The binder covered a broad surface of a bacterial peptidyl-prolyl cis-trans isomerase, running from an exposed strand edge across aromatic side chains to the neighbouring loops. All structures and binding outcomes here were computed, and are at best plausible estimates rather than measurements.

Target: MTQAKNGDSVKVKYTGRYEDGSVFDSSDEHGKPLEFVLGQGQMIPAFEKGVLGMALNETRTIEVLPEEGYGAYREDLVVDIDRAHLPEEMELEADRFIEWMQPDGQIGLAKILEVGEDSVKVDTNHPMAGRKLIFEVTLLQIQ

Starting minibinder, 64 residues: RLRREIYRELWAERKEYPTYYIYIDGEKYALRVIPSPPAREILYLLNGASESLAEALRRLQRRR

Modelled complex:
Amino acid sequence: MTQAKNGDSVKVKYTGRYEDGSVFDSSDEHGKPLEFVLGQGQMIPAFEKGVLGMALNETRTIEVLPEEGYGAYREDLVVDIDRAHLPEEMELEADRFIEWMQPDGQIGLAKILEVGEDSVKVDTNHPMAGRKLIFEVTLLQIQ
Amino acid sequence: RLRREIYRELWAERKEYPTYYIYIDGEKYALRVIPSPPAREILYLLNGASESLAEALRRLQRRR
Repeated sequence: MTQAKNGDSVKVKYTGRYEDGSVFDSSDEHGKPLEFVLGQGQMIPAFEKGVLGMALNETRTIEVLPEEGYGAYREDLVVDIDRAHLPEEMELEADRFIEWMQPDGQIGLAKILEVGEDSVKVDTNHPMAGRKLIFEVTLLQIQ
Repeated sequence: RLRREIYRELWAERKEYPTYYIYIDGEKYALRVIPSPPAREILYLLNGASESLAEALRRLQRRR
């Protein structure tokens, strides 16, 4: 009967998984339900779209294709950095991340793919780029 | 809540890792090497930040 619509404040519990079944996030991990207002762009659009029309206590599976989530993986975001441009003291190791605070206040991530003698190959893609996301969502409350 | 405030909070949580600074085209970047970012930081990251960083790094490489 009553269904979640744009403008409603909702509480949901959710579990987010990659295609292989591994969990990347859940409301249980945060110890409380996720609360947001539908239609205000507070969540990724596919997640919000999947909650629209849910009835109380309904559980839905919401599949988010990469183009609806964090985008496709882009090979042009893999960059080689000359080690001469990086501080000598930095300990670089494959599979670790360089966390960057950019001048505009945004954080960027560069995963270290390969550490050479003169250069470091880093991947600046969003860690979820190119991945299908699968959310299991239960609507707990409509306000 | 402003996204920049969230980023400052996330950045502050990792003060245990050494912070280094470099300049690219006269603008200051702070950097740290960490084992893995927490899930909540990953969820708040934007693709635009990834593109900006990649472009800045490419400009750095062209300069030599």

Each trial mutated the incumbent, the best binder so far, and mutations were carried forward only if the result ranked higher.

Trial 1 was L2R+N47P. Binder L2 had no lasting contact, while loop residue N47 lay against target Y70 and hydrogen-bonded to its backbone. Predicted affinity rose sharply, making this the incumbent. P47 stayed against Y70 without the bond, R2 grazed target Q40 and G41, and binder R3 gained a backbone hydrogen bond to G41 and contacts with target Q42 and M43. A stiffer loop or a better-seated N-terminus could have been responsible.

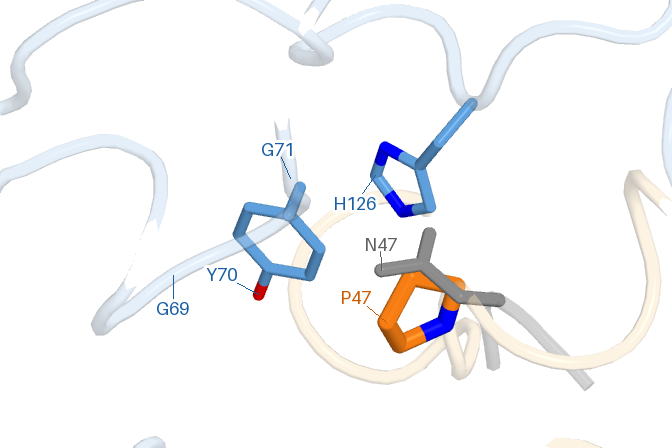
N47P beside target Y70 and H126, with the old side chain gray, the new one orange and target residues blue. Here and below, any dashes link polar atoms that lie close in one sampled model; some don't hold up in repeat predictions, and the text doesn't count them.

Trial 2 combined L43P+A49E. Binder L43 touched target F24, Y70 and M128; the backbone of binder A49 bonded to target Q102. The design ranked far lower. P43 lost side-chain contact with Y70, E49 shifted to target Q106 and I107, and binder R3 let go. Proline may have strained the short second helix.

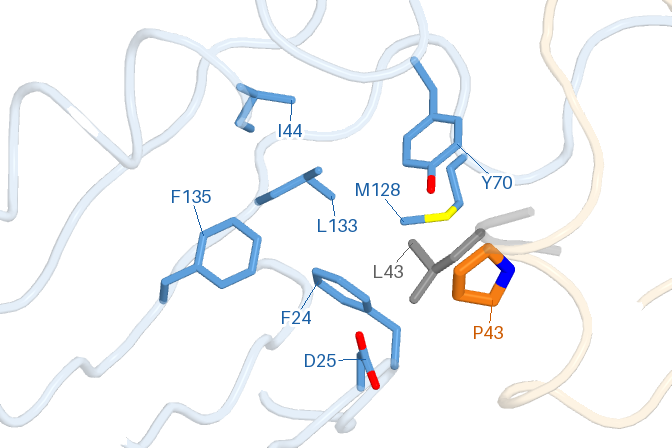
L43P among target F24, Y70 and M128.

Trial 3 tested L45M+L57F. Binder L45 rested on target I107, L109 and H126, also bonding to H126 through its backbone; binder L57 met target I81 and W100. This was expected to be a much weaker binder. M45 lost I107 and the bond, and F57 exchanged W100 for target V122 and T124. Both sites perhaps suited compact, branched side chains.

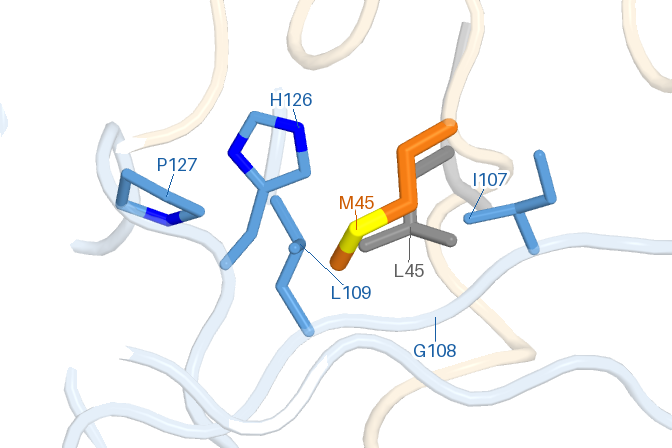
L45M beside target I107, L109 and H126.

Trial 4 was R14K+I22E. Binder R14 formed a salt bridge with target E99, and strand residue I22 touched target P87 and W100. Predicted affinity fell. K14 preserved the bridge, but E22 only skimmed target H85 and P87, suggesting a cost for putting charge on this nonpolar patch.

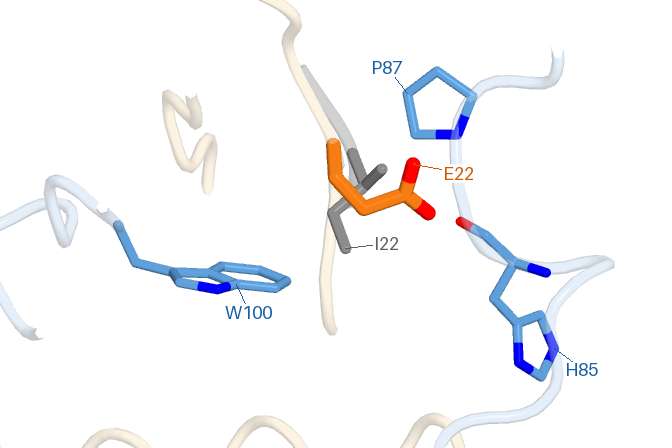
I22E near target H85, P87 and W100.

Trial 5 paired Y7F+S36M. Binder Y7 hydrogen-bonded to target E99 and leaned on I107; binder S36 touched target F97. The pair ranked much lower. F7 and M36 kept the packing, but phenylalanine had no hydroxyl to offer E99. That plausibly loosened the first helix, whose R3 and R8 also lost hydrogen bonds.

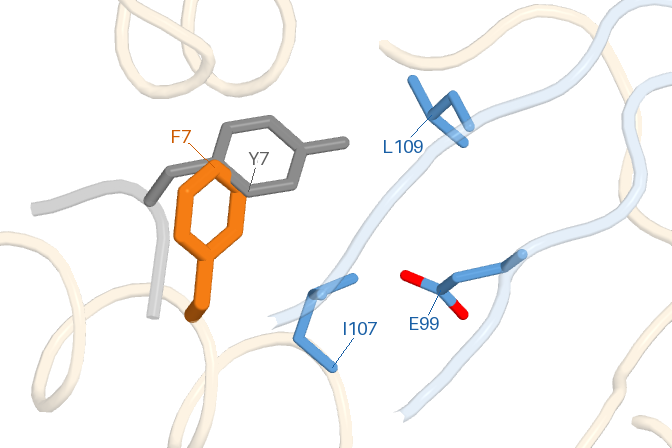
Y7F beside target E99 and I107.

Trial 6 introduced W11Q+L53V. Binder W11 spanned target E99, M101 and I107, while binder L53 met target W100 and T124. Predicted affinity dropped steeply. V53 retained its partners and added target G108, but Q11 merely brushed M101. Losing the broad indole surface seemed the likelier cause.

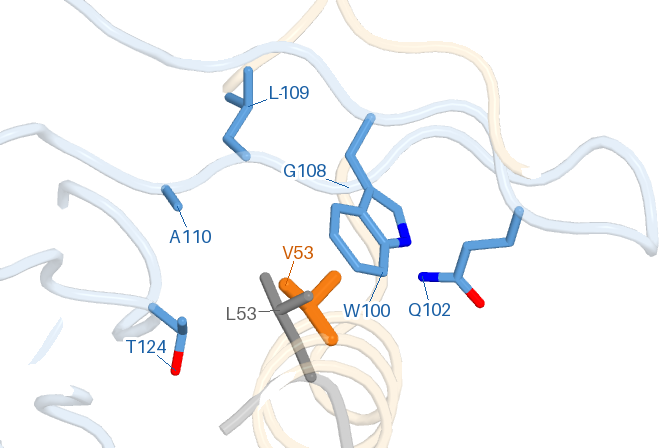
L53V among target W100, G108 and T124.

Trial 7 was S50Y+L60S. Binder S50 hydrogen-bonded to the backbone of target T124 and H126, and binder L60 lay against target H85. A far weaker binder was predicted. Y50 instead touched target G108, and S60 had no lasting partner. Tyrosine was probably too long to reproduce serine's close bonds.

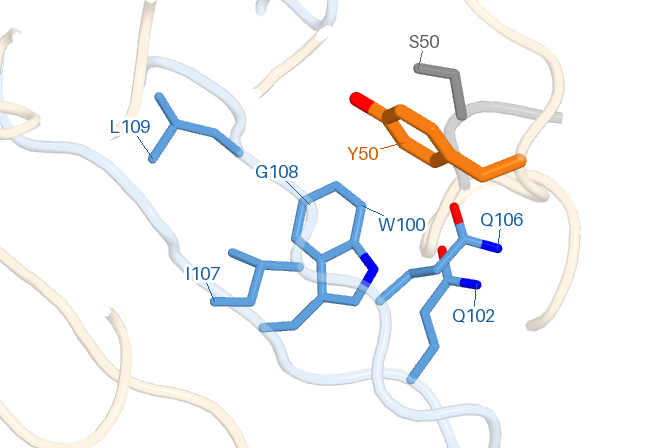
S50Y near target I107 and G108, with the old binder overlaid on the new pose.

Trial 8 tried I6Q+Y20M. Binder I6 just reached target Q42, and binder Y20 covered target P87, E89 and M90. The result ranked far below the incumbent. Q6 lost touch, M20 kept all of tyrosine's partners, and binder R3 lost its backbone bond. These changes did not clearly explain so large a drop.

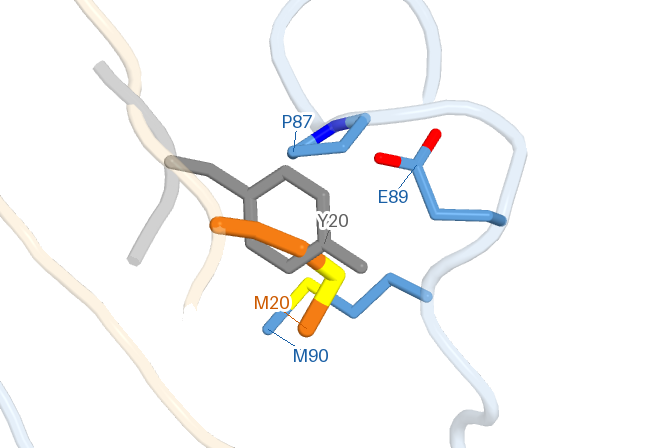
Y20M against target P87, E89 and M90.

Trial 9 combined Y20N+S52H, replacing the same tyrosine and a binder serine that hydrogen-bonded to target Q102. Predicted affinity fell heavily. H52 kept that bond, while N20 lost target E89 and binder R3 disengaged. A small amide may have covered this loop poorly.

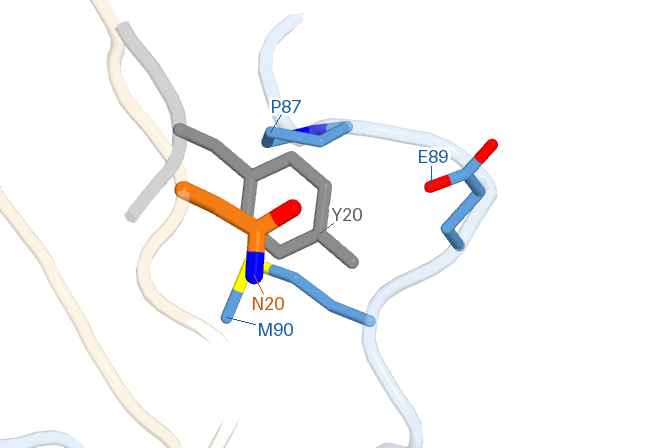
Y20N beside target P87, E89 and M90.

Trial 10 tested R3K+I34V. Besides its bond to target G41, binder R3 touched target Q42, M43 and I44. Binder I34 paired with the backbone of target F97 and contacted F97 and E99. The variant ranked lower. K3 only grazed G41 and Q42, and V34 kept the strand pairing but lost E99. Either shorter side chain could have thinned the interface.

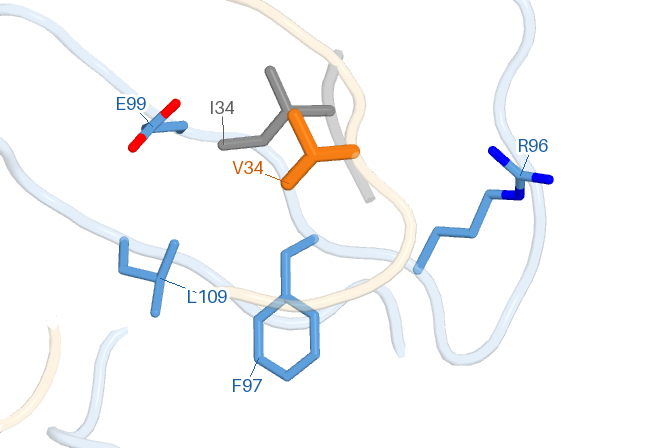
I34V near target F97 and E99.

Trial 11 was L53R+Q61F. Binder L53 sat against target W100 and T124; binder Q61 lay along target D80, I81 and D82, bonding to the D82 backbone. The design was expected to bind much more weakly. R53 left T124 and bonded to the backbone of target L109, while F61 moved toward target H85 and L86 without its bond. Partly buried charge and the lost amide were both plausible costs.

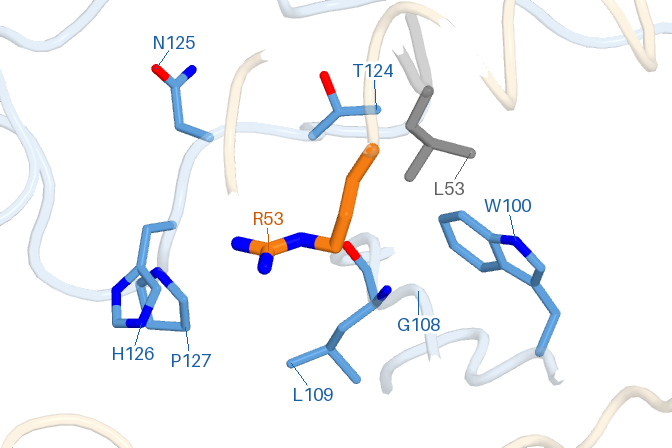
L53R among target W100, L109 and T124.

Trial 12 paired R8E+Q61S. Binder R8 bonded to the backbone of target G105 and touched I107; Q61 held target D80 through D82. Predicted affinity declined. E8 made no lasting contact, and S61 scarcely reached D80 and D82. Glutamate cannot donate a hydrogen bond to a backbone carbonyl, and serine was probably too short.

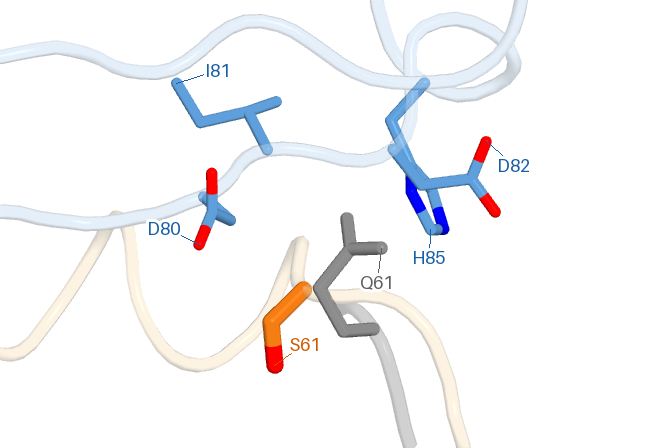
Q61S near target D80, I81 and D82.

Trial 13 introduced L43M+L53M. Binder L43 contacted target F24, Y70 and M128, and L53 contacted target W100 and T124. The design ranked higher and became the incumbent. Binder M43 lost side-chain contact with Y70 but kept its backbone bond there and reached target D25 and F135; M53 added target G108. Flexible, uncharged methionine may have filled these sites better, though neither mutation was tested alone.

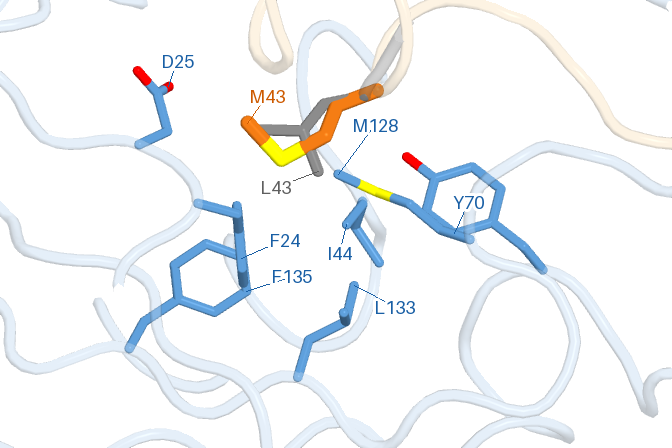
L43M among target F24, D25, M128 and F135.

Trial 14 was Y29H+L46E. Binder Y29 lay across target W100, Q102 and P103, while L46 only brushed target I107 and H126. Predicted affinity was essentially unchanged, so the incumbent stayed. H29 kept its partners and hydrogen-bonded to W100; E46 remained peripheral. A smaller ring apparently sufficed.

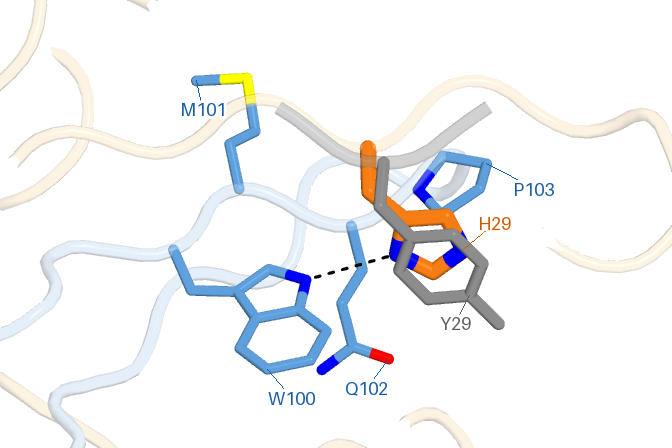
Y29H beside target W100, Q102 and P103.

Trial 15 combined R8Q+Q61N. In the incumbent, binder R8 touched target I107, and Q61 bonded to target H85 and the D82 backbone. The variant ranked about level and was not kept. Q8 held I107 and bonded to the backbone of target G105, while N61 bonded to that of target D80 and D82. Unlike the earlier glutamate and serine, these amides maintained backbone bonds, which probably explained the tolerance.

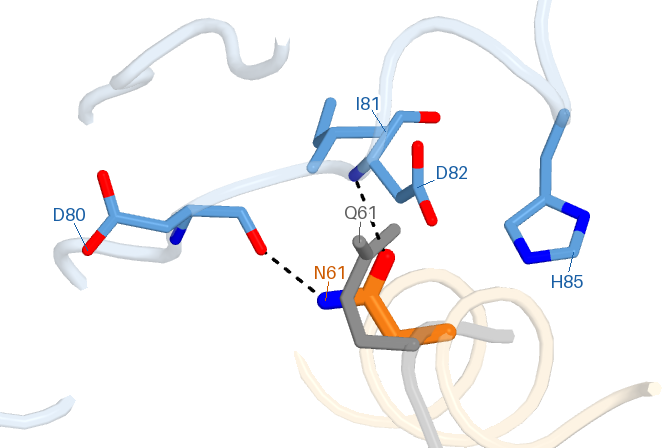
Q61N beside target D80, D82 and H85.

Trial 16 tested Y29H+L57I. Binder Y29 covered target W100, Q102 and P103, and L57 met target I81 and W100. Predicted affinity held steady, and the incumbent remained. H29 again bonded to W100, while I57 kept leucine's partners and added target V79. Isoleucine seemed to preserve a fit that phenylalanine had altered.

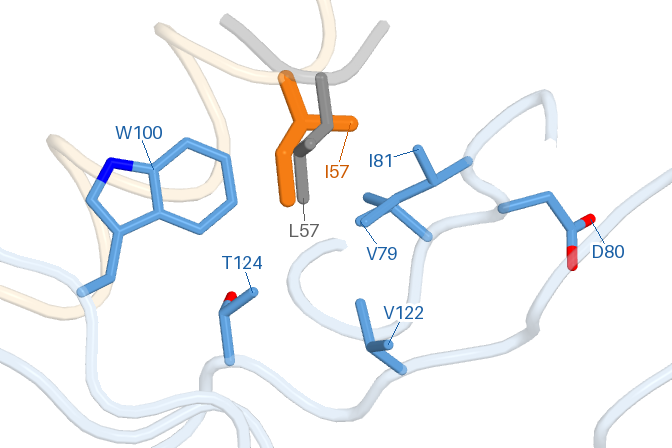
L57I among target V79, I81 and W100.

Trial 17 was Y20W+I34Y. Binder Y20 covered target P87, E89 and M90, now also bonding to the E89 backbone; I34 touched target F97 and E99. This was expected to be a much weaker binder. W20 lost the bond, Y34 traded side-chain contact with F97 for a hydrogen bond to E99, and binder R3 disengaged. The larger rings may have shifted the binder.

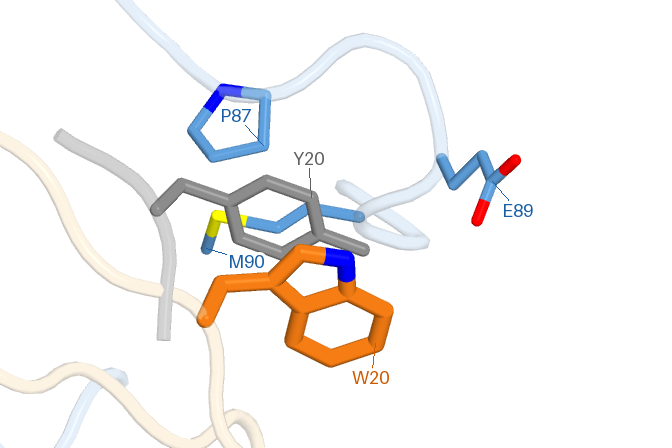
Y20W against target P87, E89 and M90.

The best design came from trial 13 and carried L2R+L43M+N47P+L53M. It ranked far above the start, with a confidently predicted interface.

Final binder: RRRREIYRELWAERKEYPTYYIYIDGEKYALRVIPSPPAREIMYLLPGASESMAEALRRLQRRR

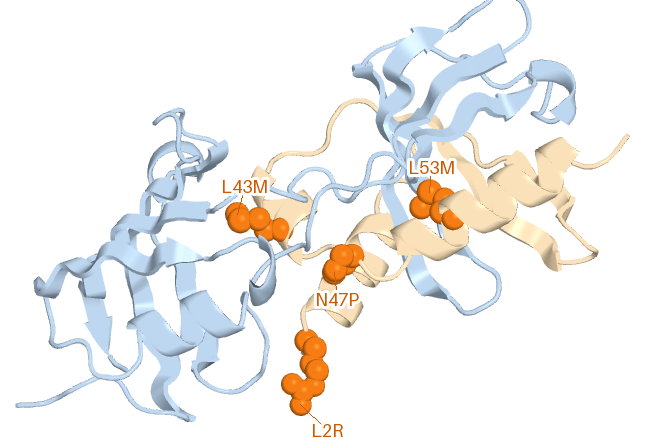
The final complex, with the target pale blue, the binder pale orange and side chains differing from the start as orange spheres.

The predictions favored keeping the pairing of binder A30, R32 and I34 with the backbone of target M101, E99 and F97, surrounded by well-fitted hydrophobic side chains. These included methionine at binder 43 near target F24 and F135, methionine at 53 and leucine or isoleucine at 57 against target W100, W11 and L45 on target I107, and I22 on target P87. Binder P47 rested on target Y70, and every design replacing binder Y20 ranked far lower.

The favored polar contacts were binder Y7 with target E99, the small S50 with the backbone of target T124 and H126, and an amide at binder 61 with the backbone of target D82. Binder 8 accepted arginine or glutamine, and 29 tyrosine or histidine. The backbone bond from binder R3 to target G41 vanished in nearly every lower-ranked design, even after distant mutations, so it may have reflected the overall fit.

The predictions argued against charge at binder 22 or 53, glutamate at 8, proline at 43, shrinking 11, and bulky rings at 34, 50, 57 or 61. Because mutations always came in pairs, each of these preferences remained an inference.